The target is a bacterial glutaredoxin.

Target sequence: MKIQIYTTQICPFCTAAKQLLSSKALPFDEIKVDNNPNLRAEMERLSGQYTVPQIWVSGSHVGGYTDLVECDRSGRLDAMLDD

Starting minibinder sequence: SNYHSERLVSKAQRRALLRRVAPEVLAEYASDPGFDAELLLDVVRAFFDQPEGEITVARMLRLVEETAESTDSPRERAFFLRVIELLKEKLAAQ

A model of the two together, with the target as the first chain:
């Protein structure tokens, strides 16, 4: 899918990010890093961040929840997905 | 405790508590430039909606505590801690 999100099971910002994507009918691949230090390290390597969520859209790193909201509010999220 | 931590709260009750808290915390942050308090309330709202059934008051408050712990931003953390205080106040008044 065009959207990937790294999450943990107990993650309020992840819940908010997934609800935002679902409210726009946007499919995504969820990558749960719970009890998976290799996968968490890979997320950090790719994003430069330890925190979840981390979101990619069409191969570009958007960031976390607040970055996703700003991306959506600016129209950039829809533009990235139209490409 | 003042807010009866073992009391059960439904999804509707959690939503109602947040509706009572939201205007107060938003008013407190209204003059804080560059801080989007509405966005952070949406995080709490989303997480309050996640459990399908009743949960204890203790569990509900723990969800907001986990939210405060999940950010590296001291301003965001302070916001969520304030939400916890207001929730406790509304619960104690019931």
């Amino acid at each position: 899918m065009k959207i990937q999100i790294y999450t943990t099971q107990i993650c309020p910002f992840c819940t908010a990010a997934k609800q935002l994507l679902s409210s726009k009918a946007l499919p995504f691949d969820e990558i749960k890093v719970d009890n998976n230090p290799n996968l968490r390290a890979e997320m950090e390597r790719l994003s430069g961040q330890y925190t979840v969520p981390q979101i990619w859209v069409s191969g570009s790193h958007v960031g976390g929840y607040t970055d996703l909201v700003e991306c959506d509010r600016s129209g950039r999220l829809d533009a990235m997905l139209d490409d | 405790s003042n807010y009866h931590s073992e009391r059960l709260v439904s999804k509707a009750q959690r939503r109602a508590l947040l509706r009572r808290v939201a205007p107060e915390v938003l008013a407190e942050y209204a003059s804080d430039p560059g801080f989007d308090a509405e966005l952070l309330l949406d995080v709490v709202r989303a997480f309050f909606d996640q459990p399908e059934g009743e949960i204890t008051v203790a569990r509900m408050l723990r969800l907001v505590e986990e939210t405060a712990e999940s950010t590296d931003s001291p301003r965001e953390r302070a916001f969520f801690l304030r939400v916890i205080e207001l929730l406790k106040e509304k619960l104690a008044a019931q």

All structures and effects on binding described here come from computation rather than experiment.

Trial 1 makes four mutations in the binder: L26I, L39I, F47Y and T67A. On helix 2, L39 rests against target Y65, T66 and V69, and F47 against target C11, P12 and T15. T67 on helix 3 meets target P12, while L26 on helix 1 has no consistent contact. The variant comes out behind the starting design in the prediction. It cannot be placed reliably on the target, so the cause is uncertain, although reshaping three contact residues together may spoil the fit.

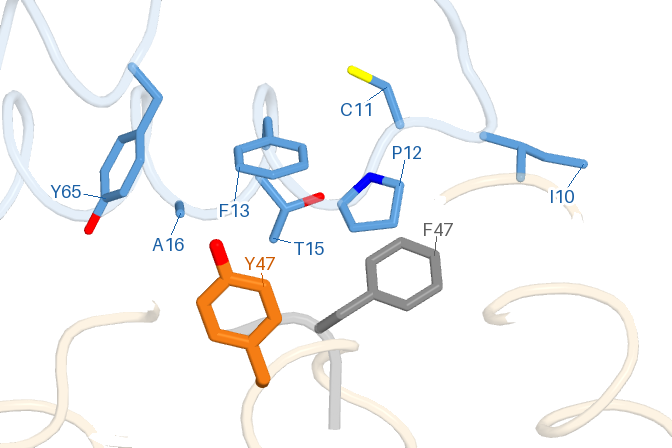
F47Y overlaid on the earlier pose near target C11, P12 and T15, with the old side chain gray, the new one orange and target residues blue. Only one of the repeated predictions is pictured each time, with dashes for its possible hydrogen bonds; some don't hold up in repeat predictions, and the text doesn't count them.

Trial 2 changes only E66, a helix 3 residue that grazes target I10 and P12, to isoleucine. E66I is predicted to strengthen binding greatly, and it becomes the running best. The new side chain settles against target P12. A proline ring offers a nonpolar surface and nothing to compensate a charge, so a branched hydrocarbon probably suits it better than a carboxylate does.

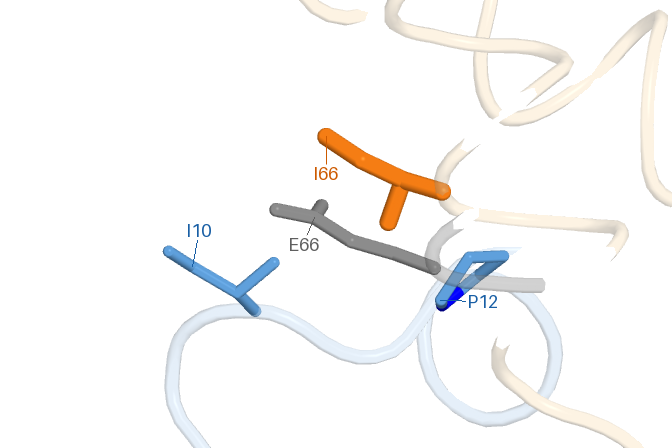
E66I beside target I10 and P12.

Trial 3 combines D42N, Q50N, I66L and E76N. Apart from I66 on target P12, these binder residues make only light contact: D42 with target A16 and Y65, Q50 with target T15, and E76 with target F13. The calculation strongly disfavors the set. The binder shifts, L66 only skims target I10 and P12, and N76 has no lasting contact. Leucine branches farther from the backbone than isoleucine and may fit the proline less well, but the other mutations could contribute.

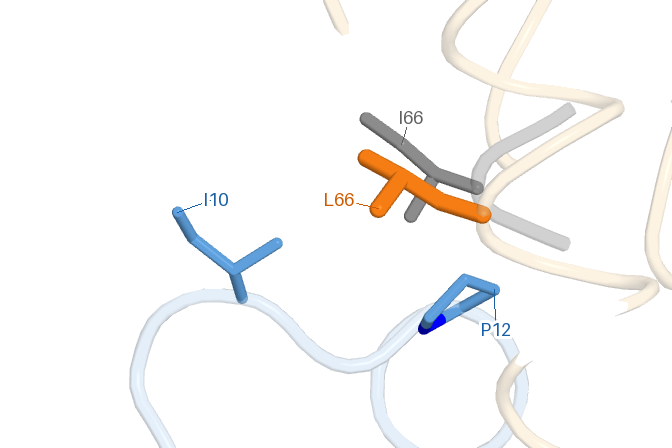
I66L beside target I10 and P12.

Trial 4 introduces L39Y, D42N, V43T and E76K. Binder V43 sits among target P12, F13, A16 and Y65, L39 lies against target Y65, T66 and V69, and D42 and E76 are peripheral. These mutations are expected to reduce affinity sharply, and no dependable complex emerges. Threonine keeps valine's shape but brings a hydroxyl into largely nonpolar surroundings, while tyrosine may crowd position 39.

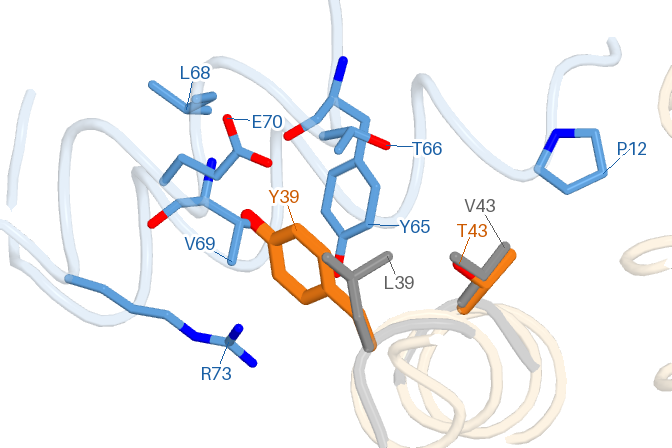
V43T and L39Y overlaid on the earlier pose near target P12, Y65, T66 and V69.

Trial 5 pairs D42G with A46V on helix 2. D42 brushes target A16 and Y65, and A46 nestles against target T15, A16 and Q19. The pair is predicted to impair binding. G42 makes no steady contact, and V46 keeps target T15 and Q19 but loses A16. Binder I66 gains target I10, but binder L39, V43 and S70 lose target T66, A16 and P12, respectively. Valine may wedge the surfaces apart, and glycine may loosen the helix.

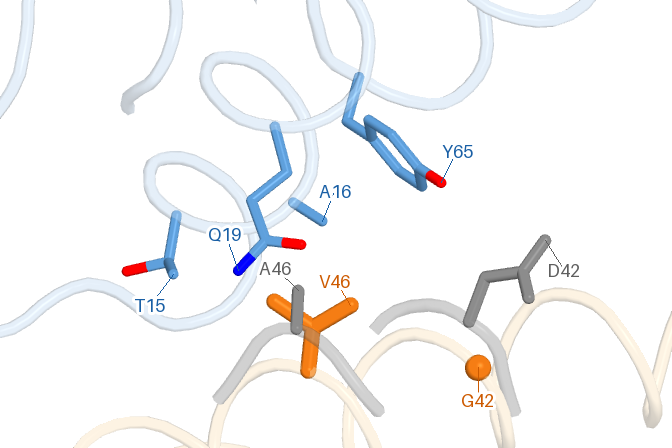
A46V and D42G with target T15, A16, Q19 and Y65.

Trial 6 tests L39F, against target Y65, T66 and V69, together with F80W on helix 4, where the phenylalanine meets target F13. The variant falls far behind the running best in the prediction. Its binding geometry is unresolved, but both mutations enlarge side chains already in contact, so there may be too little room for one or both.

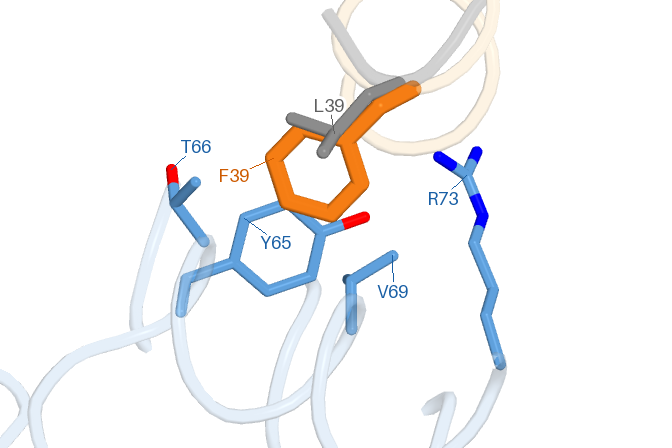
L39F superimposed on the earlier pose near target Y65, T66 and V69.

Trial 7 makes V43S and E76L. The valine contacts target P12, F13, A16 and Y65, whereas the glutamate just reaches target F13. Binding is predicted to weaken greatly, and the model finds no convincing placement. Serine is small and polar, and would probably leave that nonpolar patch poorly covered, although its effect is not separated from that of E76L.

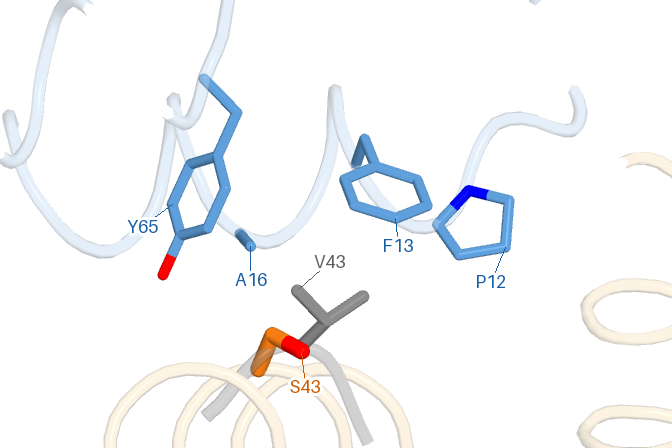
V43S overlaid on the earlier pose among target P12, F13, A16 and Y65.

Trial 8 brings together L39Q, F47Y, D49S and S70L. In the running best, L39 covers target Y65, T66 and V69, and F47 covers target P12 and T15. D49 grazes target Q19, and S70 lies against target P12 and F13. This combination is heavily disfavored by the calculation. With no trustworthy complex to inspect, one can only suggest that the polar groups added at 39 and 47 disturb hydrophobic contacts.

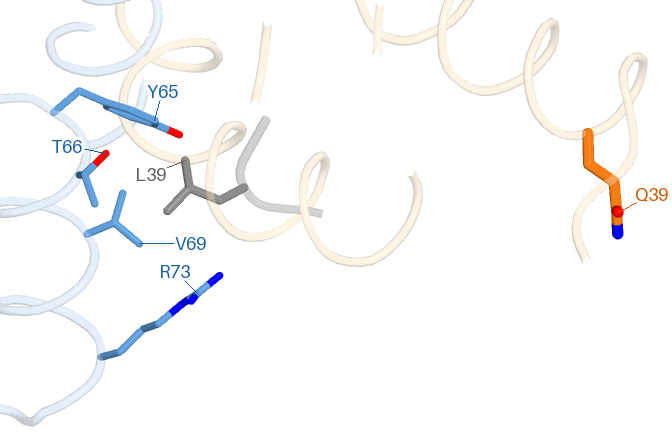
L39Q superimposed on the earlier pose near target Y65, T66 and V69.

Trial 9 makes L39K alone, replacing the leucine that faces target Y65, T66 and V69. The mutation is expected to reduce affinity greatly, and the binder has no well-defined position. Here the effect belongs to one residue. Lysine would put a long, positively charged side chain on a mostly nonpolar patch near target R73, where both loss of hydration and repulsion could be costly.

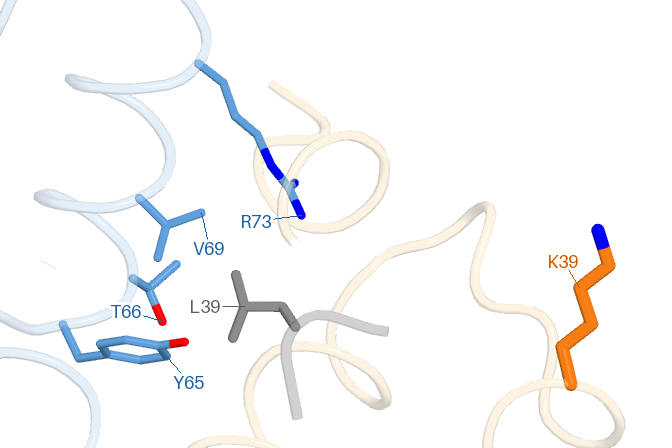
L39K overlaid on the earlier pose near target Y65, V69 and R73.

Trial 10 combines L39K with A46K, F47L and I66V. Besides the leucine beside target Y65, this replaces A46 against target T15, A16 and Q19, F47 against target P12 and T15, and I66 against target P12. The design comes out far behind in the prediction, without a reliable bound structure. L39K was damaging enough alone, so little can be concluded about its companions.

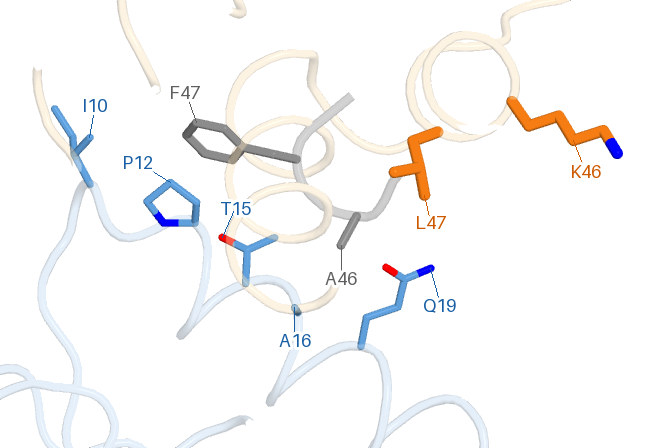
A46K and F47L superimposed on the earlier pose near target P12, T15, A16 and Q19.

Trial 11 makes F47Y and Q50E on helix 2. F47 lies over target P12 and T15, and Q50 lightly touches the same threonine. The pair is predicted to impair binding severely, and the new contacts cannot be assigned with confidence. The tyrosine hydroxyl may be hard to accommodate by the target proline, but this trial alone cannot exclude the new charge at 50.

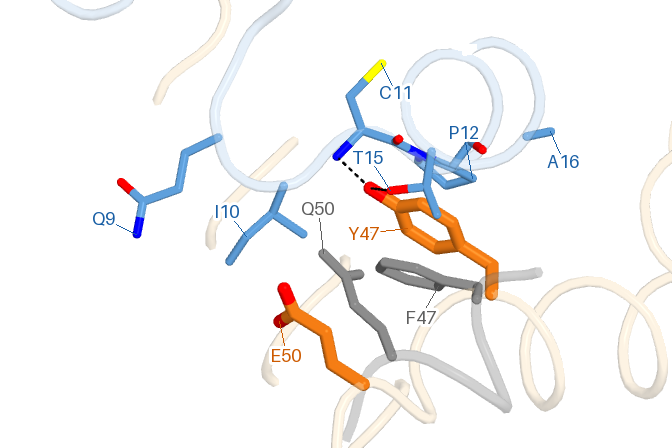
F47Y and Q50E with target C11, P12 and T15.

Trial 12 joins L39Y, facing target Y65, T66 and V69, with E76L, at the fringe of target F13. The calculation strongly disfavors the variant and yields no secure binding geometry. Neither mutation is isolated, but each design with an aromatic ring at 39 has fared poorly, which is consistent with limited space there.

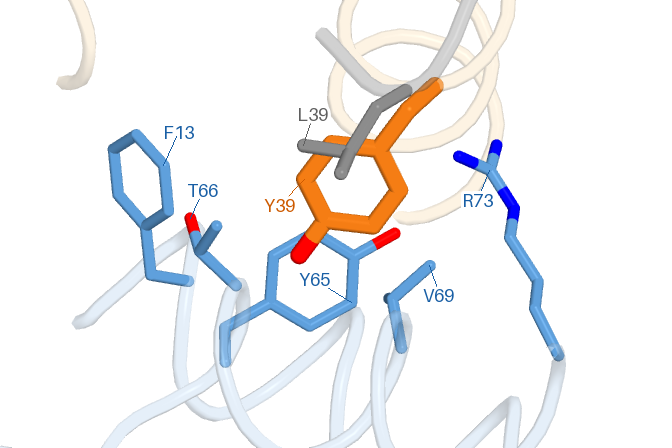
L39Y overlaid on the earlier pose near target F13, Y65, T66 and V69.

Trial 13 pairs D42N with Q50E. Both original residues make glancing contacts, D42 with target A16 and Y65, and Q50 with target T15. The pair is expected to enhance affinity and joins E66I in the running best. N42 remains marginal, while E50 now lies firmly against target T15. That closer contact may explain the gain, although the removal of charge at 42 could also matter. Since Q50E is tolerated here, F47Y becomes the likelier cause of the loss in trial 11.

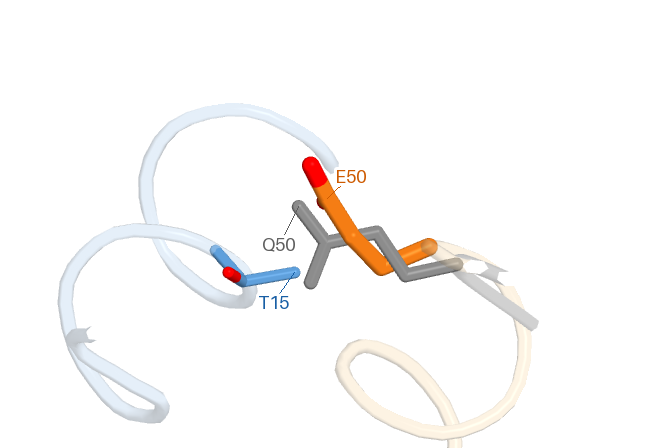
Q50E beside target T15.

Trial 14 introduces L39A, L40M, P51Y and L91I. L39 contacts target Y65, T66 and V69, and its neighbor L40 just reaches target F13. P51 in a loop and L91 on helix 4 have no consistent contact. The set is predicted to improve binding, and all four mutations enter the running best.

A39 keeps target Y65 and V69, gives up target T66, and forms a backbone hydrogen bond to that tyrosine. M40 lies against both target F13 and Y65. Binder T71 gains target F13, while F47 loses target T15 and S70 loses target P12. The small alanine plausibly lets the backbone approach as the flexible methionine fits against the aromatic rings. Y51 and I91 still make no steady contact, but no single mutation can be given the credit.

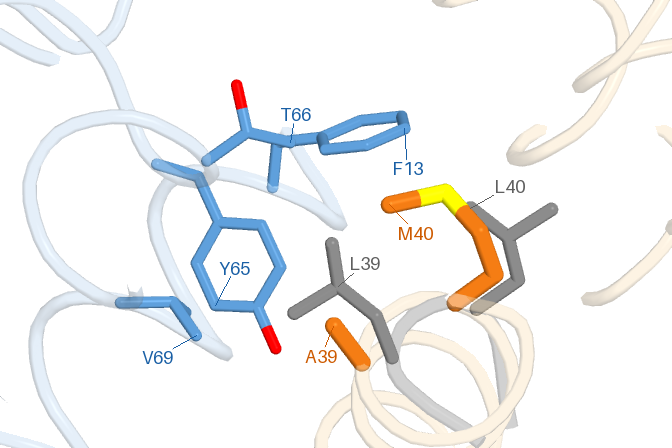
L39A and L40M with target F13, Y65, T66 and V69.

Trial 15 makes A39M, F47Y, D49Y and S70M. A39 contacts target Y65 and V69, F47 meets target P12, D49 brushes target Q19, and S70 rests on target F13. The prediction puts this variant far behind the running best. M39 reaches target Y65, T66 and V69 but lacks the backbone hydrogen bond. Y47 keeps target P12, Y49 engages target Q19, and M70 loses steady contact. The binder shifts, bringing its E28 and F35 onto target F13, while M40 leaves target F13 and Y65 and V43 leaves target A16. The added bulk seems to buy new contacts at the expense of central ones.

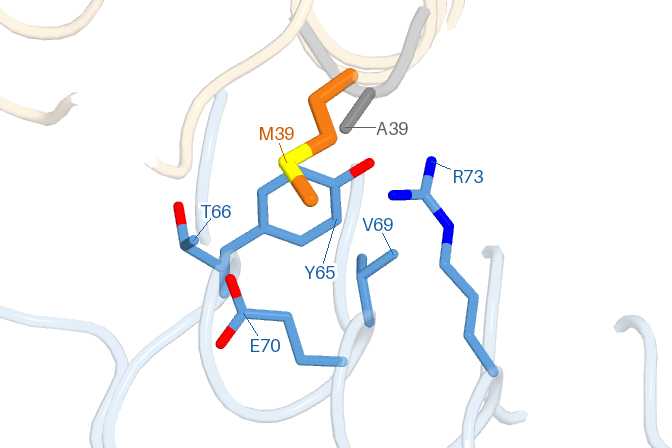
A39M beside target Y65, T66 and V69.

Trial 16 tests D36E and I66P. Binder D36, in a loop, forms a salt bridge with target R73, and I66 sits on target P12. The mutations are predicted to weaken binding greatly, leaving no reliable complex. Proline lacks the amide hydrogen used in helical hydrogen bonding and may distort helix 3. Glutamate retains the charge at 36, but its extra length could misalign the salt bridge.

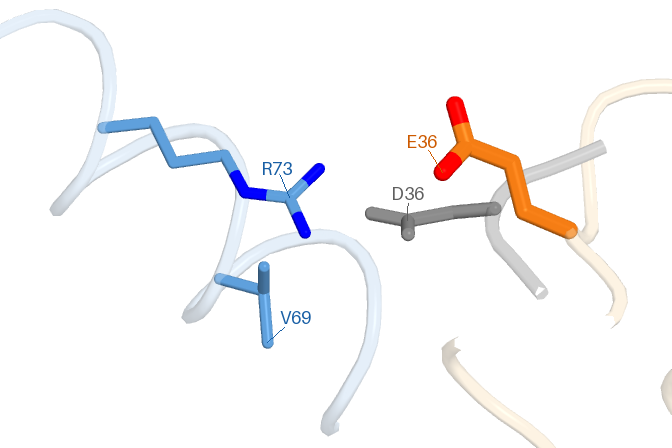
D36E superimposed on the earlier pose near target V69 and R73.

Trial 17 combines F47I, E50L, I66L and S70Y. F47 and I66 both contact target P12, E50 lies against target T15 and hydrogen bonds to it, and S70 meets target F13. The variant is disfavored by the calculation. I47 keeps target P12, Y70 spreads over target C11, P12 and F13, and binder D72 gains a hydrogen bond to target Y50. However, L50 touches target T15 without a hydrogen bond, and L66 has no lasting contact, much as it loosened in trial 3. These losses may outweigh the gains.

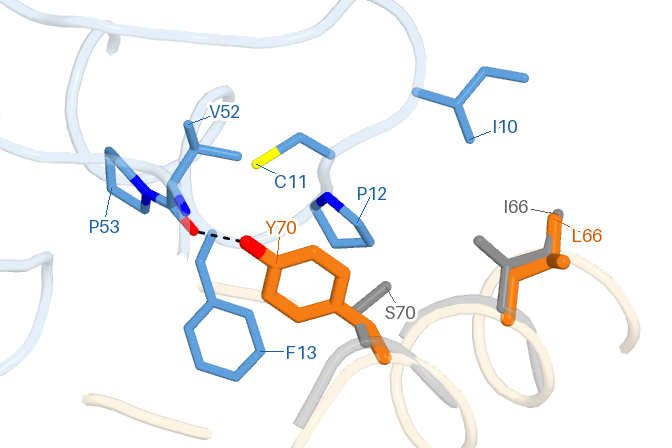
S70Y and I66L with target I10, C11, P12 and F13.

The best design overall is that of trial 14, which carries L39A, L40M, D42N, Q50E, P51Y, E66I and L91I. It comes out far ahead of the starting design in the prediction, and its interface is modelled with confidence.

Final sequence: SNYHSERLVSKAQRRALLRRVAPEVLAEYASDPGFDAEAMLNVVRAFFDEYEGEITVARMLRLVEITAESTDSPRERAFFLRVIELLKEKIAAQ

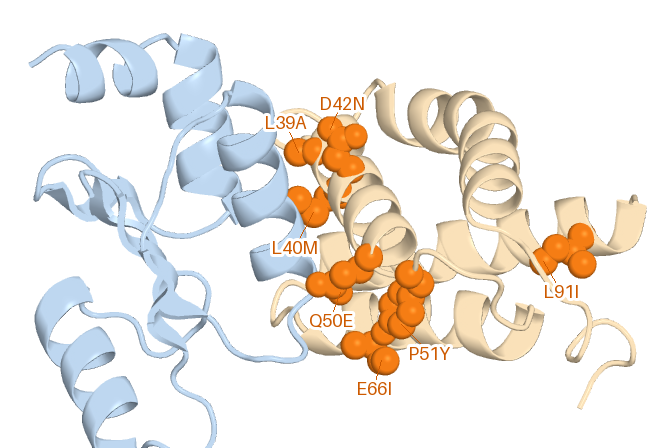
The final complex, with the target pale blue, the binder pale orange and side chains that differ from the start as orange spheres.

The predictions favor a binder that covers target P12, F13 and Y65 with closely fitting, mostly nonpolar side chains. On binder helix 2, this means valine at 43, touching all three, alanine at 46 against target T15, A16 and Q19, and phenylalanine at 47 on target P12. Alanine at 39 with methionine at 40 is favored beside target Y65, though only as part of a larger set of mutations. The clearest single gain is isoleucine at 66, which joins binder T67 on target P12, while binder S70, T71 and F80 surround target F13. Polar contacts border this core: D36 pairs with target R73, E50 hydrogen bonds to target T15, and A39 and A46 make backbone hydrogen bonds to target Y65 and Q19, respectively.

The clearest substitution to avoid is lysine at binder position 39. With less certainty, because the mutations came in groups, the predictions also disfavor aromatic or long side chains at 39, polar ones at 43, larger ones at 46, tyrosine at 47, and leucine or proline at 66. Added bulk is a poor bargain in these models when it displaces the central contacts.